Side-chain swaps in a nanobody designed against SrrA

The target was the transcriptional regulatory protein SrrA from Actinomycetes.

Target sequence, possibly a single domain of the protein: MGRTVLVVDDDPDVRELIAMSMSVVGGWLVVEATGGLEAVEIARRRRPDLVVLDVTMPEVDGIATFHLLQQDPLTAGVPVVLLTAAQRVGVQSWFGLDVAGVLAKPFDPIQLPVLVEALLLDRGQAMAQEA

Starting nanobody, numbered sequentially along the chain: QVQLQESGGGLVQAGGSLRLSCAASGSISSFRTMDWDRQAPGKQRELVATISRSGLTIYADSVKGRFTISRDNAKNTVYLQMNSLKPEDTAVYYCNARTITRGGVEVEYWGQGTQVTVSS

Predicted complex (target, then binder):
């Protein structure tokens, strides 16, 4: 009974670390994308339960990718956690976006899945209260 | 299809060292990750160390600085060098490998385990 996460980051070393953290430590089934357009294609095909999405990427950045995911009914319901530099975690650029949360890079690979799951739990409880 | 066989366990005094080996029946260069996990009596199985195809490693906090995971692709073997062993390291140690099938499904392979006992 595995949950699938799509990990999106253009930096191959960071992407591998996120993938390893989520799979080995967190027990998630991991699929990877190297950029925003690939992420959208994979999300439509694989229907992940979560997207972990780097903000700073060339051409189609993480914010643009988030909007593309939201526009497609096949992927609009998938929770998204953004990853960004620590000094930008509280920045207004994600204010009002329907993301599950924003987390800092660099991160502790032991803690990353714990933080992600806490964000998903909080989102699920908030949505259940509104129903 | 892929078989994993652990070896190198045994009885050792606290402060001692052991080196575990995990031999695979196929090429380990194709695995996404290879891990060492352990399970002490009455406890849940826990991650000890993992190594990726590119050589990136993650260690449990309880073993950082004492254990080193490594691999030798030519011998299709992953190692766990365990130094400064403590009685709380007593457990059955399991080797695990993860790969992705053609259909995109992650598959795990587990070894049978090797006992490590650390006497005080």
């Amino acid at each position: 009974m595995g949950r699938t996460v799509l990990v999106v980051d253009d930096d191959p070393d960071v992407r591998e670390l996120i993938a390893m953290s989520m799979s080995v430590v967190g027990g998630w089934l991991v699929v990877e994308a190297t950029g925003g357009l690939e992420a959208v294609e994979i999300a439509r095909r694989r229907r992940p339960d979560l997207v972990v999405l780097d903000v700073t990427m060339p051409e189609v950045d993480g914010i643009a990718t988030f909007h593309l995911l939201q526009q497609d009914p096949l992927t609009a319901g998938v929770p998204v956690v953004l990853l960004t530099a620590a000094q930008r975690v509280g920045v207004q650029s994600w204010f009002g976006l329907d993301v599950a949360g924003v987390l800092a890079k660099p991160f502790d690979p032991i803690q990353l899945p714990v933080l992600v799951e806490a964000l998903l739990l909080d989102r699920g409880q908030a949505m259940a209260q509104e129903a | 299809q892929v078989q994993l066989q652990e070896s190198g366990g045994g009885l050792v005094q606290a402060g001692g060292s052991l080196r575990l080996s995990c031999a695979a029946s196929g090429s380990i260069s194709s695995f996404r990750t290879m891990d060492w996990d352990r399970q002490a009596p009455g406890k849940q199985r826990e991650l000890v160390a993992t190594i990726s195809r590119s050589g990136l490693t993650i260690y449990a906090d309880s073993v950082k600085g004492r254990f080193t995971i490594s691999r030798d692709n030519a011998k299709n073997t992953v190692y766990l060098q365990m130094n400064s062993l403590k009685p709380e390291d007593t457990a059955v140690y399991y080797c695990n490998a993860r790969t992705i099938t053609r259909g995109g499904v992650e598959v795990e392979y587990w070894g049978q385990g090797t006992q490590v006992t650390v006497s005080s």

All structures and outcomes described here were predicted by computation, and none was measured.

1. The first variant carried S52N in the binder's CDR2, where serine had hydrogen-bonded to target E16 and rested against target M20, both helical residues. In this model, the swap appeared to leave the nanobody worse at binding the target. No reliable bound pose emerged, so the contacts could not explain the loss, although asparagine's larger amide may have been harder to seat than a hydroxyl. The starting design remained the incumbent, the best design so far.

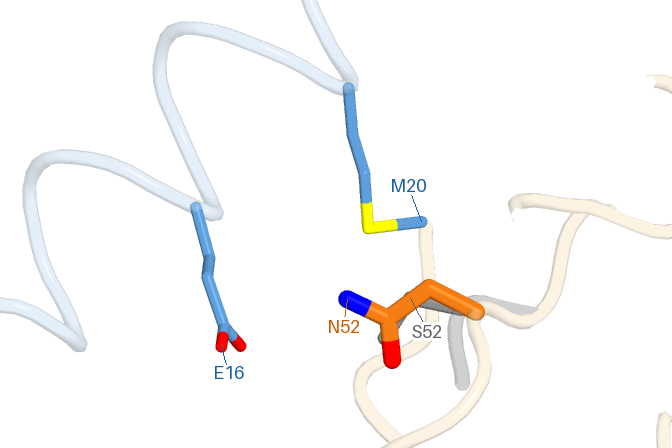
Binder swap S52N beside target E16 and M20, with the old side chain in gray, the new one in orange and target residues in blue. Here and below, any dashes link polar atoms that lie close in one sampled model; only those that persist from model to model count as bonds in the text.

2. This variant combined R32M in CDR1 with S52I and I58F in CDR2. Binder R32 had formed a salt bridge with target E32, touched target V30 and hydrogen-bonded to its backbone. Binder S52 had engaged target E16 and M20, and binder I58 had lain against target M20, P109 and I110. Compared with the incumbent, the variant showed a predicted loss of affinity and was set aside. It could not be placed with confidence. Replacing polar contacts with hydrophobic side chains was a plausible cause, but no single swap could be blamed.

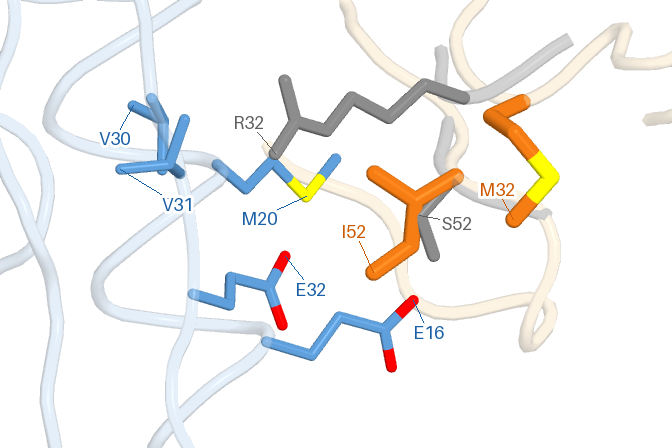
R32M and S52I, overlaid on the earlier design's pose, near target E16, M20, V30 and E32.

3. S52N was next combined with G104E and V105P in CDR3. Binder S52 had contacted target E16 and M20, the backbone of binder G104 had hydrogen-bonded to target R46, and binder V105 had lacked a steady partner. Together the swaps were expected to improve binding, and the variant became the incumbent. N52 kept the serine's contacts, E104 formed salt bridges with target R45 and R46, and P105 nestled against target T4, V31 and R46. Elsewhere, binder R32 and R102 gained salt bridges to target E16 and E38 respectively, and the backbone of binder G103 bonded to target R45. CDR2 gave up some contacts with target E16, L17 and M20. Since S52N alone had fared worse, the gain probably came from the CDR3 pair, which supplied a complementary charge and may have stiffened the loop.

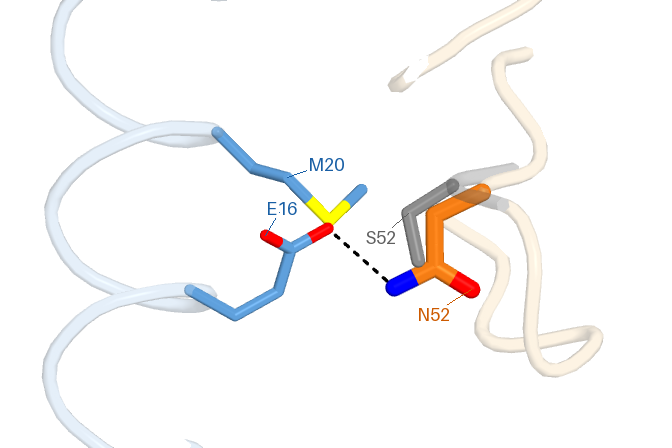
The S52N swap in this variant, with target E16 and M20.

4. The swaps here were N52D, R53L and R102M. Binder N52 had contacted target E16 and M20, while its neighbor R53 had held no steady contact. Binder R102 had paired with target E38 while lying near the like charge of target R15. The main prediction was that the combination greatly weakened the interaction, so it was discarded. No dependable pose was found. Aspartate beside target E16 might have been repelled, though its effect could not be separated from the others.

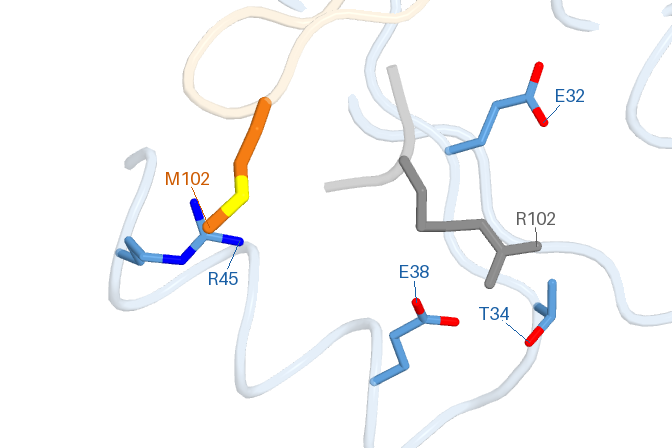
R102M, superimposed on the earlier design's pose, near target E32, T34, E38 and R45.

5. R102K and E104D preserved charge at CDR3 positions that had formed salt bridges, the former with target E38 and the latter with target R45 and R46. The resulting binder was predicted to be comparable to the incumbent, which stayed. K102 had no lasting contact, the shorter D104 paired with and leaned on target R46 alone, and binder E106 picked up contact with target L29. The new packing may have offset the lost salt bridges, or those bridges may have contributed little.

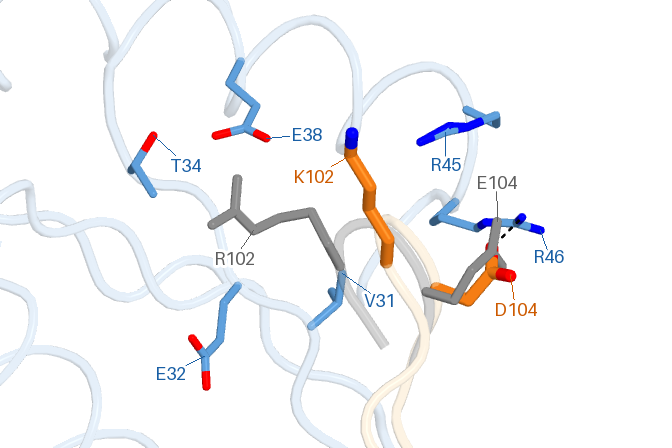
E104D and R102K near target E32, E38, R45 and R46.

6. R98Y replaced a CDR3 arginine that had lain against the helical target residues S23 and V24. This variant was one to drop, with far worse predicted binding. It yielded no trustworthy pose, leaving the cause uncertain. A rigid aromatic ring may have been unable to follow the helix surface as the flexible arginine had.

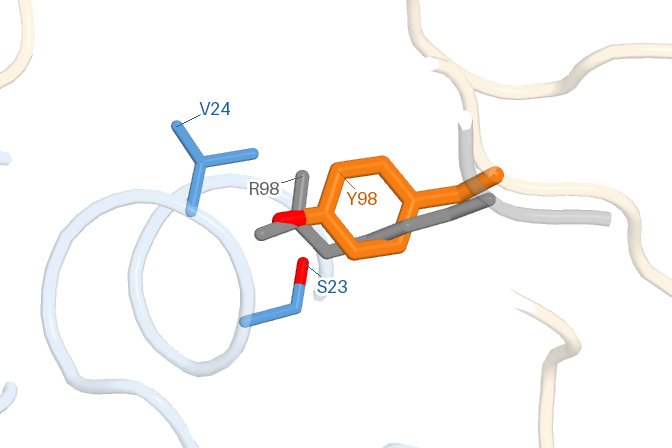
R98Y beside target S23 and V24.

7. G103Y and E104Q changed adjacent CDR3 residues. The glycine backbone had hydrogen-bonded to target R45, and the glutamate had paired with target R45 and R46. As modelled, the swaps left the nanobody much worse at binding, and neither was kept. The bound arrangement was uncertain. Glutamine removed the negative charge, and tyrosine may have restricted a backbone that needed glycine's freedom, so either could have contributed.

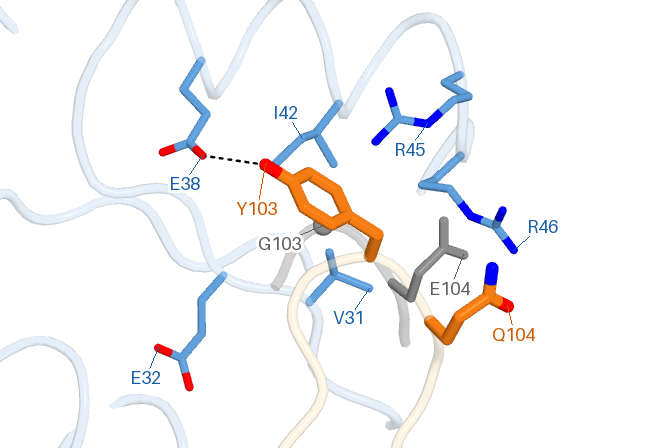
G103Y and E104Q near target E38, I42, R45 and R46.

8. E106D shortened a CDR3 residue that had touched V30 in a target strand and shared a backbone-to-backbone hydrogen bond with it. Relative to the incumbent, the variant showed a gain in predicted affinity and took its place. D106 kept the same contacts. Elsewhere, binder T50 regained its packing against target M20, and binder N52 lost its hydrogen bond to target E16. The local contacts did not explain the gain, though the shorter side chain may have let the binder settle differently.

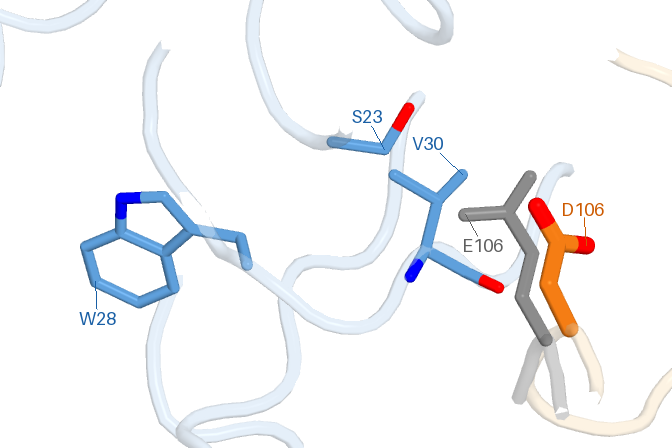
E106D with target S23, W28 and V30.

9. N52M and R53Y altered CDR2, where the asparagine had rested on target M20 and the arginine had by now formed a salt bridge with target E16. The pair was expected to weaken binding sharply and was not carried forward. No convincing pose was obtained. Loss of the positive charge near target E16 and crowding against the helix were both possible causes.

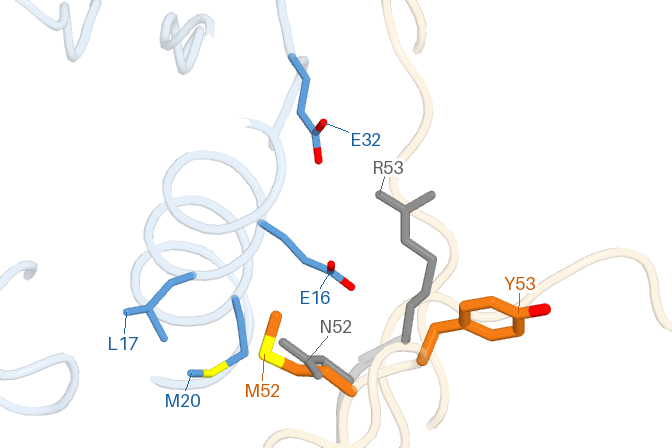
N52M and R53Y near target E16, L17, M20 and E32.

10. E104G restored the original glycine in place of the glutamate that had paired with target R45 and R46 and pressed against the latter. The central result was a much weaker computed interaction, so E104 stayed. G104 only grazed target V30, V31 and R46. Binder L56 also lost its packing against target M20, as did binder D106 against target V30. This lone swap isolated the value of the acidic side chain, which probably anchored CDR3 and helped hold the wider interface in position.

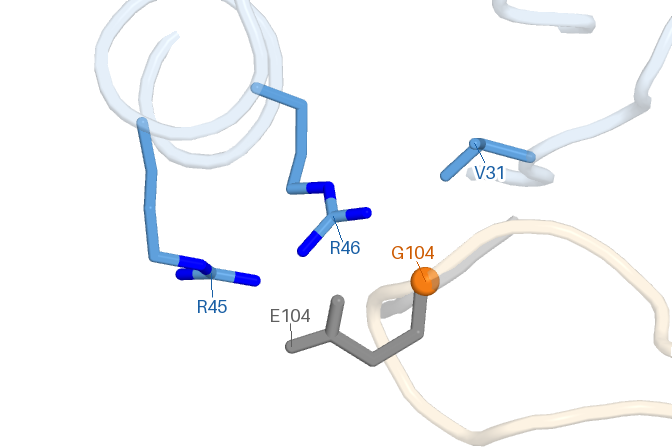
E104G beside target V31, R45 and R46.

11. R32W was paired with N52K. Binder R32 had formed salt bridges with target E16 and E32 and touched target A19, while binder N52 had contacted target M20. This binder was predicted to be far weaker than the incumbent and was rejected. Its placement was unresolved. Tryptophan could not have replaced arginine's charge pairing, and lysine may have fitted poorly beside target M20, but their shares of the loss were unknown.

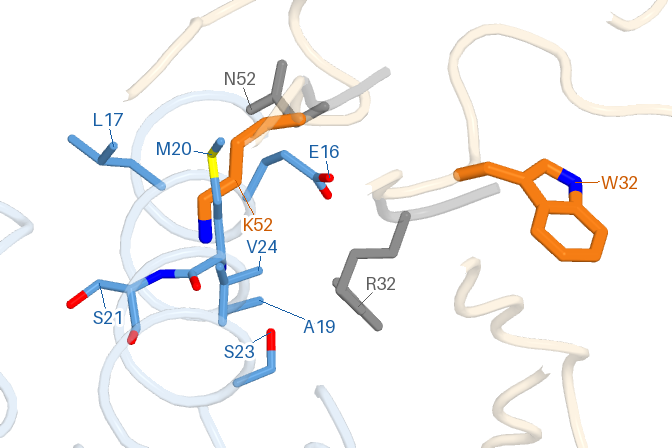
R32W and N52K, laid over the earlier design's pose, near target E16, A19, M20 and V24.

12. This variant carried M34L in CDR1 with R102D and P105I in CDR3. Binder M34 had made no steady target contact, R102 had by now only brushed target E38, and P105 had sat against target R46. The variant was dropped, as its modelled binding was far worse. With no reliable pose, the explanation remained tentative: aspartate may have repelled target E38, or removing proline may have loosened the loop.

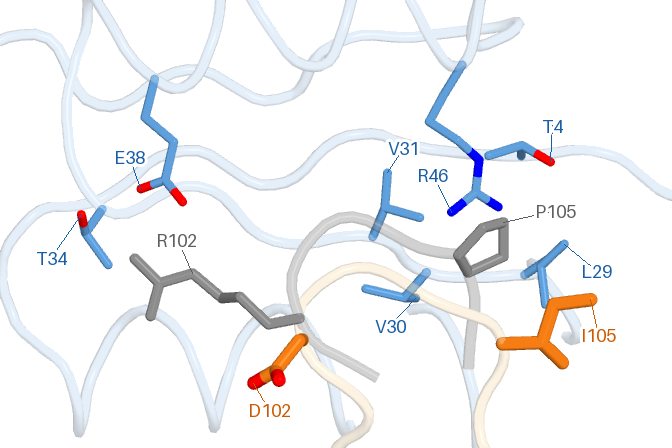
P105I and R102D near target T4, L29, V31, E38 and R46.

13. L56I in CDR2 was combined with I100P in CDR3. The leucine had contacted target M20, and the isoleucine had scarcely reached target E32. In the model, these swaps appeared to leave the nanobody better at binding, and the variant became the incumbent. I56 now lay against target L17, while P100 remained at the fringe of target E32. A better hydrophobic fit or a stiffer loop could have helped, but neither swap was tested alone.

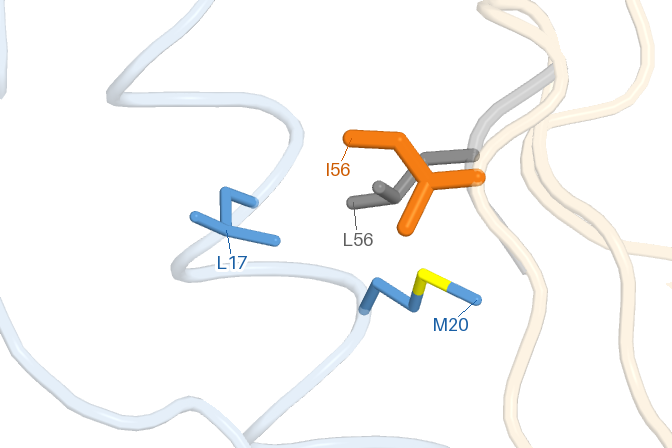
L56I with target L17 and M20.

14. R53W and P105L replaced an arginine that had paired with target E16 and a proline that had fitted against target L29, V31 and R46. Against the incumbent, the variant showed a large loss of predicted affinity and was not retained. No pose could be assigned with confidence. Both positions had also been changed in earlier losing variants, which suggested, without proving, that the charge and the proline ring mattered.

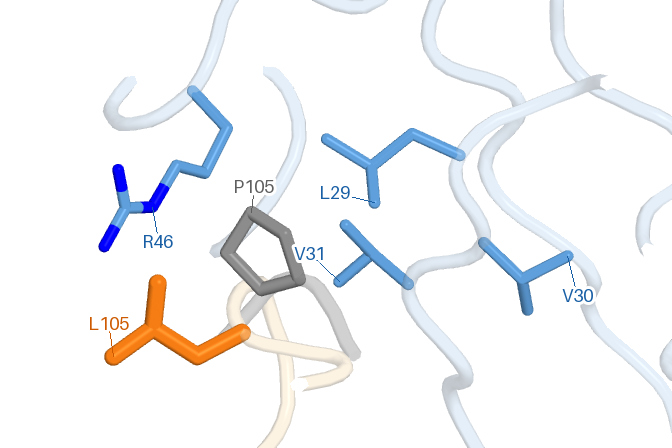
P105L, overlaid on the earlier design's pose, beside target L29, V30, V31 and R46.

15. P100T replaced the CDR3 proline that had made only glancing contact with target E32. The swap was expected to leave binding about as it was, and the incumbent kept P100. T100 was just as peripheral. Proline's rigidity therefore seemed unnecessary here, hinting that the gain in variant 13 had come from L56I or from removing isoleucine at position 100.

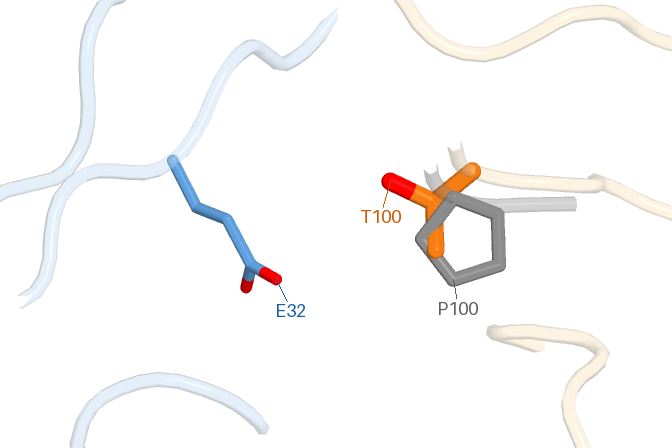
P100T beside target E32.

The best design overall was variant 13, which carried S52N, L56I, I100P, G104E, V105P and E106D. Its predicted binding was far better than that of the starting nanobody, although its interface was modelled with only moderate confidence.

Final sequence: QVQLQESGGGLVQAGGSLRLSCAASGSISSFRTMDWDRQAPGKQRELVATINRSGITIYADSVKGRFTISRDNAKNTVYLQMNSLKPEDTAVYYCNARTPTRGEPDVEYWGQGTQVTVSS

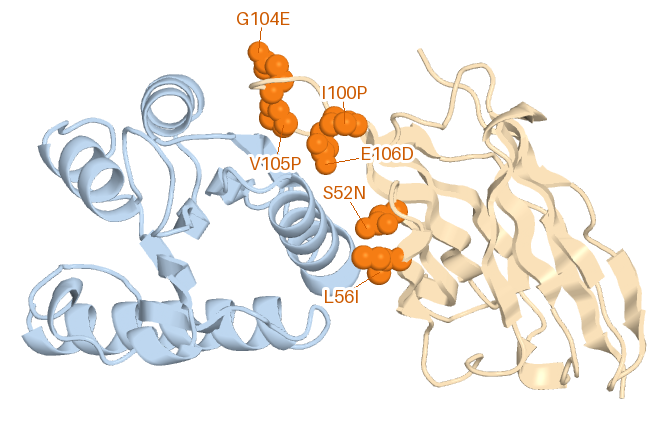
The final complex, with the target in pale blue, the binder in pale orange and side chains that differ from the start as orange spheres.

The predictions favored a binder that covered the target's hydrophobic helix face and matched the charges around it. Binder T33, D35, L47, T50, N52, I56, I58 and R98 together covered target L17, M20 and V24, mostly with modestly sized or aliphatic side chains. Positive binder residues R32 and R53 met the acidic patch of target E16 and E32. In CDR3, the clearest preference was for an acid at position 104 facing target R45 and R46, with aspartate tolerated alongside R102K. Around it, the favored loop had G103 bonded to target R45, P105 against target L29, V31 and R46, and the short D106 along target V30. Binder position 100 accepted threonine, and the salt bridge from position 102 seemed dispensable.

The predictions argued most directly against glycine at binder position 104 and tyrosine at 98, and they favored N52 only in company with the CDR3 swaps. Less certainly, because the swaps came in groups, they disfavored removing the charges at 32 and 53, placing hydrophobic or charged residues at 52, and replacing G103 or P105 with larger side chains.